The starting design is an antibody Fv directed at a GYD domain-containing protein from the Terrabacteria group.

Target: MLFVTMLTIDPARNEETFEAIRQLQPPSGISVVAKYGLFGGRDAVVVYEATDAAGAMAFLTGTLCKLTGVVDTETFAAIALQ

Starting design: VH: QVQLQESGPGLVKPSETLSLTCTVSGGEFEMPKRLFGWIRQPPGKGLEWIGSISPSGSTNYNPSLKSRVTISVDTSKNQFSLKMNSMTAADTAVYYCARGHRYEDESEPGRRLLFFRYWGQGTLVTVSS VL: QSALTQPPSVSGAPGQRVAISCTGSSANIGAGNYVHWYQQLPRTAPKLLIYGNSKRASGVPDRFSGSQSGTSASLVITGLQPEDEADYFCQSYDNNSDSVVFGTGTKVTVL

The predicted pose of the binder on its target:
């Protein structure tokens, strides 16, 4: 299953948080497809595949939300448009 | 997309209890840093924060209202609620529910980043006999 | 209790620059707590405009900018448009009262 998580980042921790995202080590069952820094109302995006929604929630709460400087998240289930 | 909707009576008699519910649709209700708030605005006046609740039930209230306010959450229904006792004409206002988050930088205590990104459309509550 | 102080009103002609001050204390803005700004169009809910002192929310034009210094913050609107006529509220957190605090509000009038 494909997921997109939007991140809001503390302005004072922007570079530290981007480095943590660059070095992200996904757990078993998660495959990170892409990672981007954004301009505008969100600060970063992580696109990933998970075996199921429970695995995606565990990655979100156990990894992404715990990154230093991550203030808030918003996650969407997604489909690829090819 | 995230939507918030207030529901409850628009008219309350003096001395009675106001009861409002906010239903949150879309997005992640139970995220650890999520915060749900009640804010009111008397006609022609400014915004007053009433209080906030986390998905785990941890509450924080405006000290001037704390003695008569209770905020609760029902995560199984994606709802949070406001009860305010002893209503008076001064409590006539538009009542908003809102969703935000709570963040503190652990290395710089006292620096807080807390805002409400999503707001309901508001419900007018009139206190009248 | 603690409110952040804003001027009651400011005005400008279309295309002009207006600035809205938000004055707090050492317990809120001066403690390093961030300032956020909300736009409220007539008969609508507040809408997040600026967060984290200076970051624009989604869809907010770059003619809106925010800043913070000491115990105060400022919202600047350049190239003022008729649709910018609204009430504007700053918001921070007060460490002494452990509370969310809003500014007193500023009505922006476009002449």

All structures and binding effects here are computed estimates that experiments would have to confirm. Numbering runs sequentially along each chain, not by an antibody scheme. Binder residues are marked VH or VL, and unmarked residues are the target's.

CDR-H1 lies across the helix bearing Leu60 and the strand from Val71 to Thr75. CDR-H3 covers Val71 and reaches Asp10 and Arg13 in a loop, while VL meets Thr8, Pro11 and Asp43. This design is our first baseline.

The first candidate is VL Y34G/G52D/K55I/R56N. VL Tyr34 hydrogen-bonds to Asp10, VL Lys55 pairs with Asp43, and both lean on Pro11; the other two positions only graze the target. Think of this set as a large predicted downgrade to binding. No reliable pose emerges, plausibly because glycine and isoleucine cannot supply those polar contacts.

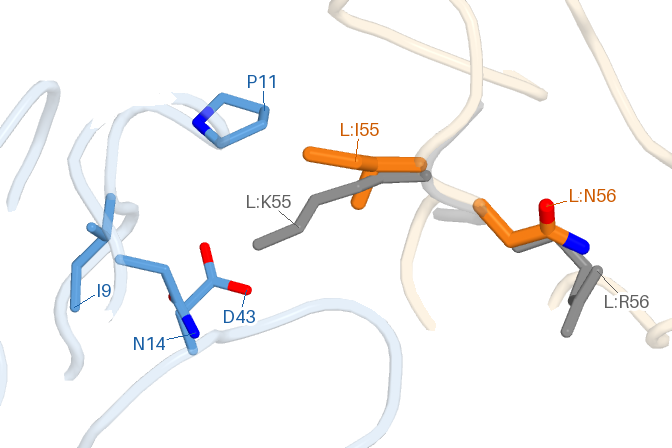
VL K55I/R56N laid onto the baseline pose near Ile9, Pro11, Asn14 and Asp43, with old side chains gray, new ones orange and target residues blue. Throughout, dashed lines are the polar contacts of just the one model drawn; some don't hold up in repeat predictions, and the text doesn't count them.

Next comes VH E108Y/R117S/Y118T. VH Glu108 brushes Arg13, VH Arg117 hydrogen-bonds to Thr8 and lies against Arg42, and VH Tyr118 bonds to Arg42 and Glu74. With these mutations in place, the modelled binder falls far short of the baseline. Its placement is uncertain; shortening two neighboring contact residues together may remove too much support.

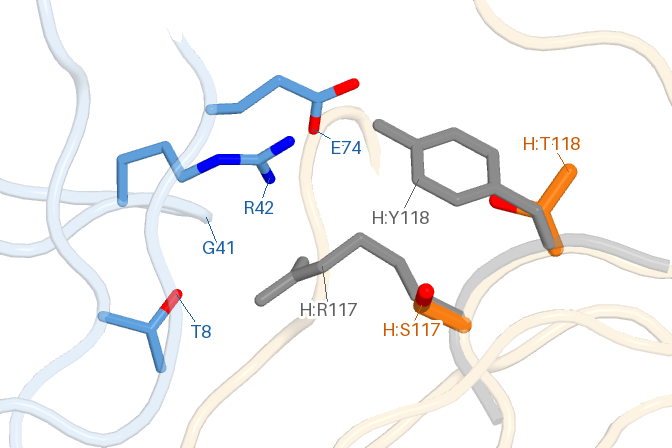
VH R117S/Y118T laid onto the baseline pose beside Thr8, Gly41, Arg42 and Glu74.

VH H101T changes a histidine resting on Val71 and Asp72. The predicted outcome is a gain in binding, and this becomes the baseline. Threonine keeps both contacts and adds a hydrogen bond to the Val71 backbone, although VL Tyr34 loses its packing on Pro11. A small hydroxyl-bearing side chain probably suits this strand's accessible backbone.

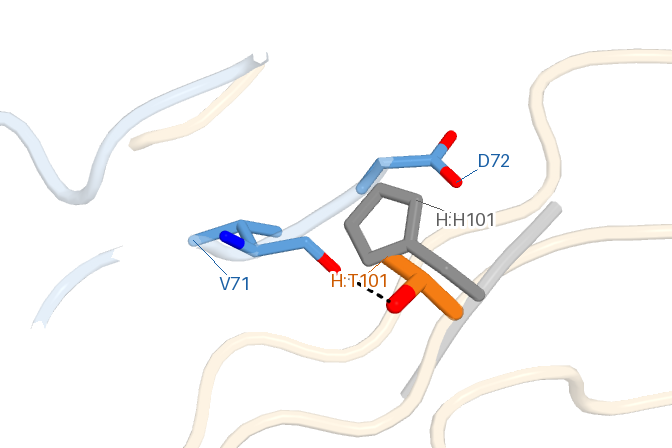
VH H101T beside Val71 and Asp72.

VH S107E replaces a serine that now only skims Arg13. In a word, the prediction is neutral, so the baseline stays. Glutamate forms a salt bridge with Arg13, but such pairs often gain little once the cost of shedding water is paid.

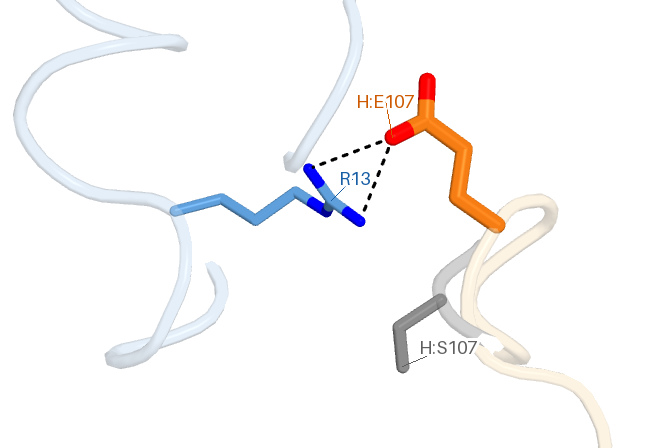
VH S107E beside Arg13.

In VH E28L/M31L/S107E, that substitution is joined by two in CDR-H1, where VH Glu28 bonds to the Thr75 backbone and VH Met31 sits on Leu60. In predicted binding, this candidate is far inferior to the baseline. There is no trustworthy pose from which to read a cause.

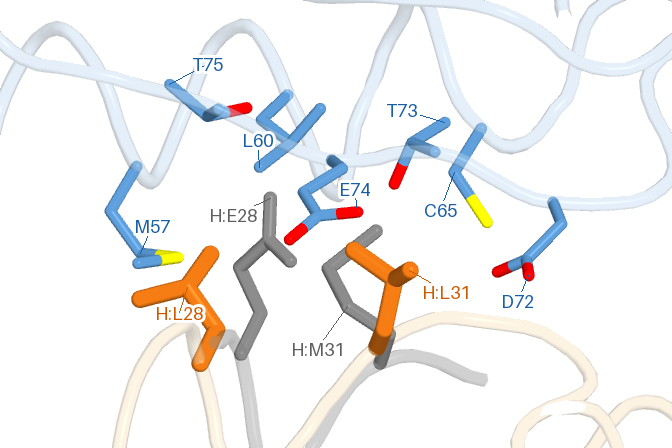
VH E28L/M31L laid onto the baseline pose near Met57, Leu60 and Thr75.

Now take VH R99S with VL G52Y/S58R. VH Arg99 currently has no steady partner, VL Gly52 grazes Pro11, and VL Ser58 grazes Gly41 and Arg42. If these are engineered in, the target is expected to find a much looser partner. VL Tyr52 packs on Pro11 and Val71, and VL Arg58 pairs with Glu74, but VH Tyr103 loses Asp10 and VH Arg34 loses the Thr73 backbone. The added bulk may displace more valuable contacts.

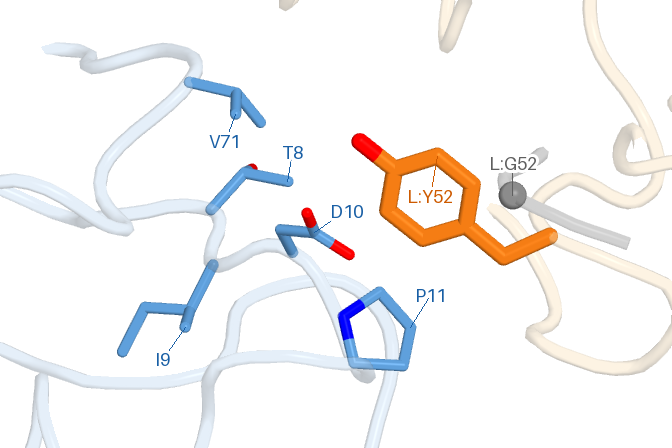
VL G52Y beside Asp10, Pro11 and Val71.

VH P32N/R99S with VL R56H/S58N alters a proline packed on Cys65, the same unpartnered arginine, and two residues at the fringe of Gly41. Think of it as a predicted downgrade. The pose shifts: VH Asn32 bonds to the Thr75 backbone and VL His56 to Gly41, while VH Lys33 and VH Thr101 lose their bonds to the target backbone. The rigid proline may have kept CDR-H1 in register.

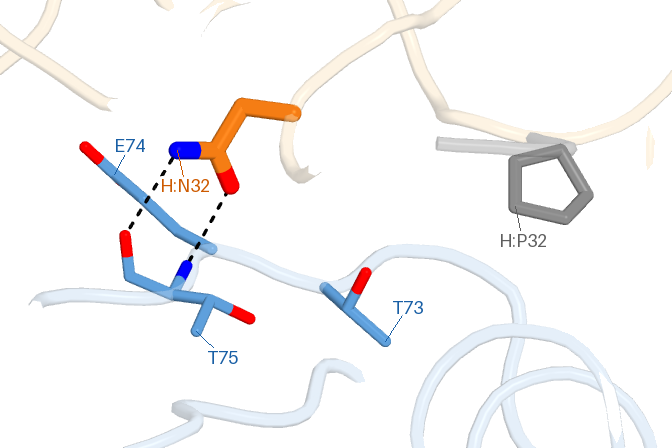
VH P32N beside Thr73, Glu74 and Thr75, with the old binder laid onto the new pose.

Consider VH E28L/K33R/E106D with VL S99T. VH Glu28 holds Thr75, VH Lys33 bonds to the backbones of Cys65 and Val70, VH Glu106 brushes Thr68, and VL Ser99 has no steady contact. With these in place, the binder is predicted to underperform the baseline badly, and it finds no dependable pose. Arginine's broad tip may not fit where lysine's compact one does, though nothing isolates that mutation.

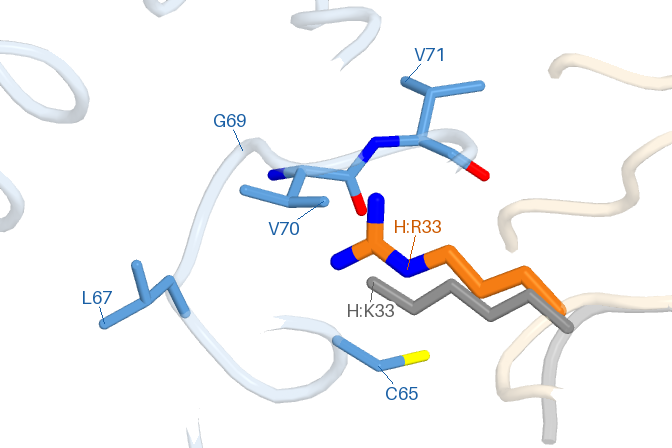
VH K33R laid onto the baseline pose near Cys65, Leu67 and Val70.

VH R117N with VL Y51Q/S58N changes the arginine on Thr8 and Arg42, a framework tyrosine that packs on Thr8 and bonds to Asp43, and the serine near Gly41. The computed outcome is a loss of binding. VH Asn117 bonds to Asp72 instead, VL Gln51 hardly reaches Thr8, and VL Asn58 stays peripheral. Uncovering Thr8 on both sides is a likely cost.

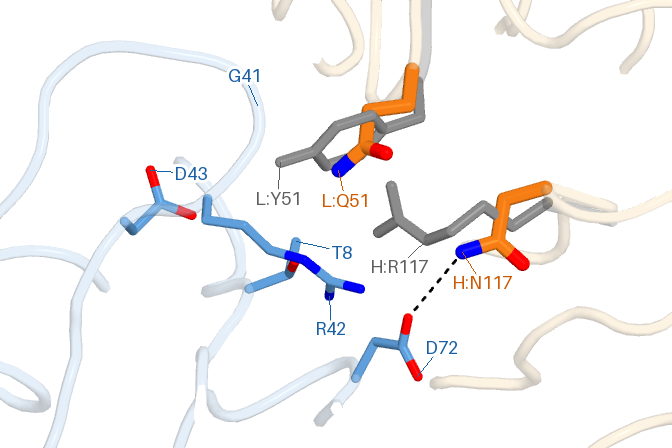
VH R117N and VL Y51Q near Thr8, Arg42, Asp43 and Asp72.

VH E28L/M31L/Y118F with VL K55R revisits the residues on Thr75 and Leu60, the tyrosine bonded to Arg42 and Glu74, and the lysine on Pro11 and Asp43. The prediction, in a word, is better, and all four enter the baseline. VH Leu28 packs on Met57, VH Leu31 keeps Leu60, and VH Phe118 gives up its hydrogen bonds. VL Arg55 retains the lysine's contacts and adds bonds to Asn14 and the Ile9 backbone. That richer network may help, but credit cannot be divided. The same two leucines fared poorly earlier, so context matters.

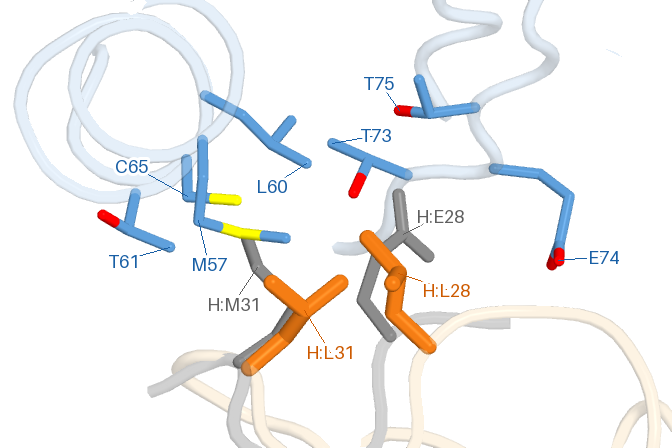
VH E28L/M31L near Met57, Leu60 and Thr75.

VH Y103G removes a ring that packs on Asp10, Gly69 and Val71 and hydrogen-bonds to Asp10. For binding, it presumably leaves the design far inferior to the baseline. No convincing pose remains. This lone mutation suggests that the tyrosine anchors CDR-H3, though glycine may also loosen the loop.

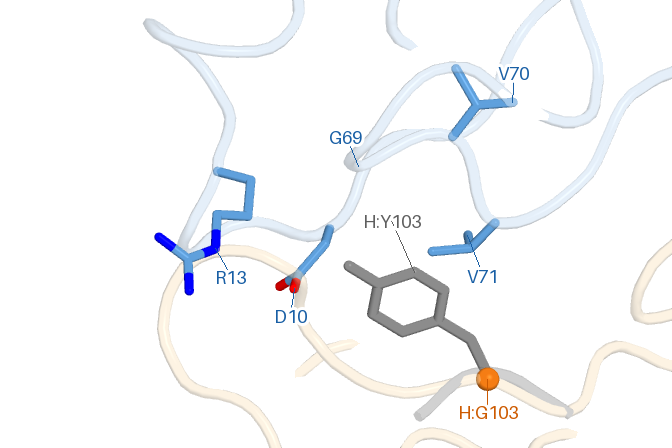
VH Y103G laid onto the baseline pose near Asp10, Gly69 and Val71.

VH L28R/S107H/F115I with VL R55Y replaces the leucine on Met57, the serine now bonded to Arg13, a phenylalanine grazing Thr8, and the arginine linking Ile9, Asn14 and Asp43. With these built in, the target should find a far looser partner, by prediction. The pose is unresolved. Tyrosine cannot form the Asp43 salt bridge, which is one plausible cause.

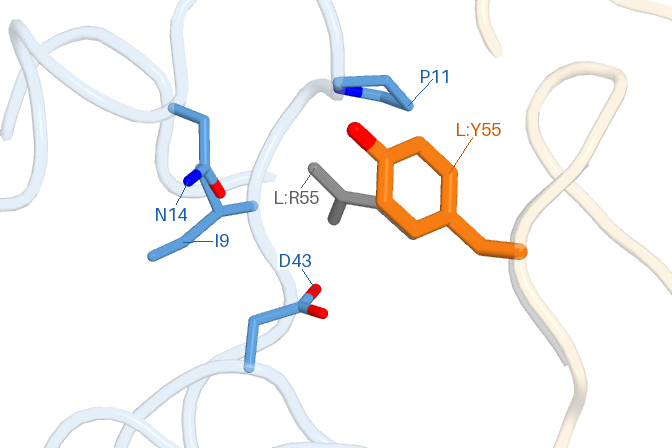
VL R55Y laid onto the baseline pose near Ile9, Pro11, Asn14 and Asp43.

VH G27R/S107E with VL A57Y changes that same serine and two small residues lightly touching Glu74 and Gly41, respectively. Think of this as a steep predicted downgrade. VH Glu107 pairs with Arg13, the two bulky newcomers only graze the target, and VH Arg117 loses its packing on Arg42. These contacts do not explain so large a drop.

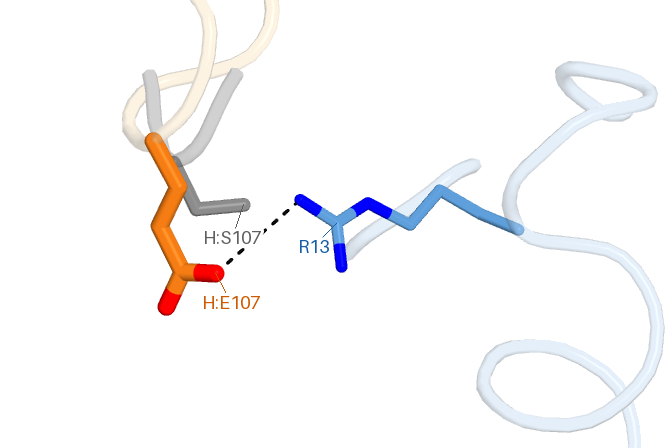
VH S107E next to Arg13.

VH K33S with VL Y34N/Y51W/S58A alters the lysine on Cys65 and Val70, the tyrosine on Asp10 and Pro11, the tyrosine on Thr8 and Asp43, and the serine near Gly41. The resulting binder appears, in the model, to trail the baseline by far. VH Ser33 bonds to the Val71 backbone instead, and VL Asn34 and VL Ala58 make no steady contact. VL Trp51 packs on Thr8 and Pro11 without bonding to Asp43, and VH Tyr103 loses its Asp10 bond. The depleted polar network probably outweighs the extra packing.

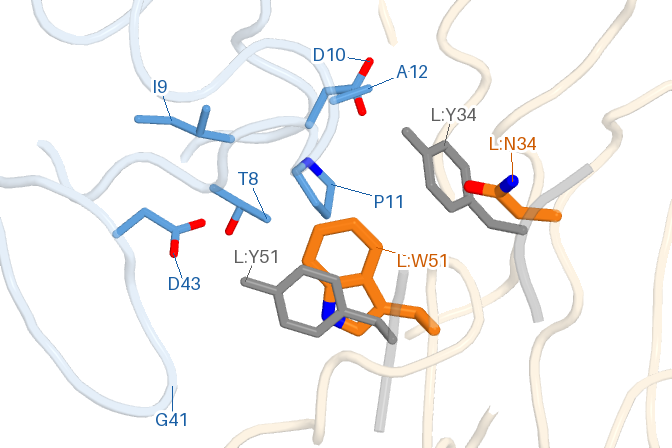
VL Y34N/Y51W near Thr8, Asp10, Pro11 and Asp43.

VH L28I/S107E/L114V changes the leucine on Met57, the serine on Arg13 and a leucine with no steady target contact. The predicted outcome is a gain in binding, and all three are kept. VH Ile28 stays on Met57, VH Glu107 pairs with Arg13, VH Val114 remains out of contact, and VH Thr101 gains packing on Val71. Since VH S107E alone was neutral on an earlier baseline, subtle changes in loop shape may contribute.

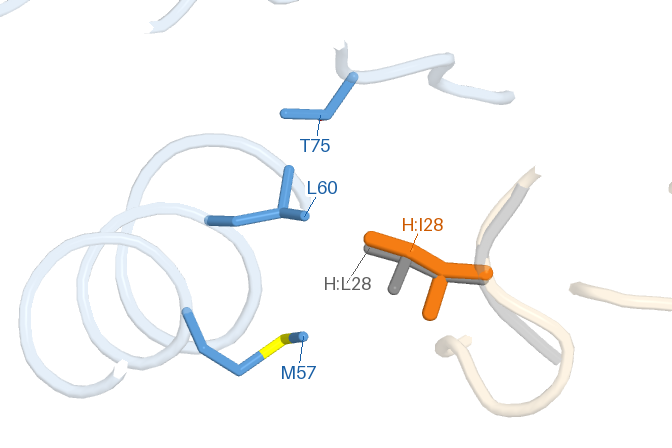
VH L28I near Met57, Leu60 and Thr75.

This last candidate is the best overall. It carries VH E28I/M31L/H101T/S107E/L114V/Y118F and VL K55R, has a confidently modelled interface, and is predicted to bind far better than the start.

Final design: VH: QVQLQESGPGLVKPSETLSLTCTVSGGIFELPKRLFGWIRQPPGKGLEWIGSISPSGSTNYNPSLKSRVTISVDTSKNQFSLKMNSMTAADTAVYYCARGTRYEDEEEPGRRLVFFRFWGQGTLVTVSS VL: QSALTQPPSVSGAPGQRVAISCTGSSANIGAGNYVHWYQQLPRTAPKLLIYGNSRRASGVPDRFSGSQSGTSASLVITGLQPEDEADYFCQSYDNNSDSVVFGTGTKVTVL

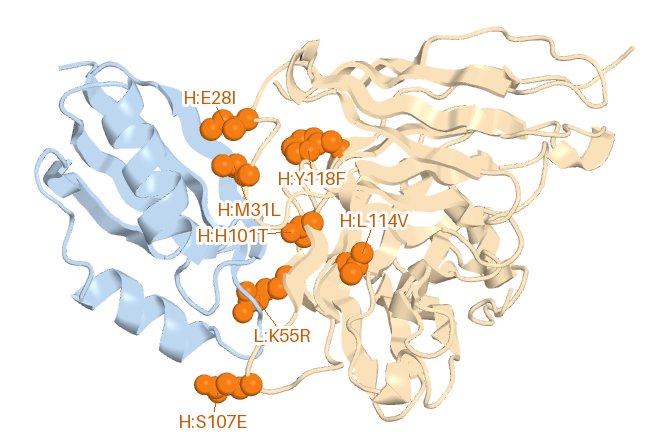
The final complex, with the target pale blue, the binder pale orange and side chains that differ from the start as orange spheres.

For this target, the predictions favor tyrosine at VH 103, spanning Asp10 and Val71, and threonine at VH 101, bonding to the Val71 backbone. These two have the clearest support, from single mutations. Combined mutations point to keeping VH Pro32 and VH Lys33 at Cys65, VH Arg117 and VL Tyr51 over Thr8, and VL Tyr34 on Asp10, with a positive side chain at VL 55, arginine in the best design, facing Asp43. That design also sets aliphatic residues at VH 28 and 31 against Met57 and Leu60, and matches charges through VH Arg34 to Asp72, VH Arg99 to Glu74, and VH Asp105 and VH Glu107 to Arg13.

The predictions argue against shrinking the anchoring residues, adding bulk at small positions on the rim, or trading established backbone hydrogen bonds for new contacts elsewhere. An extra salt bridge, by itself, need not improve predicted binding.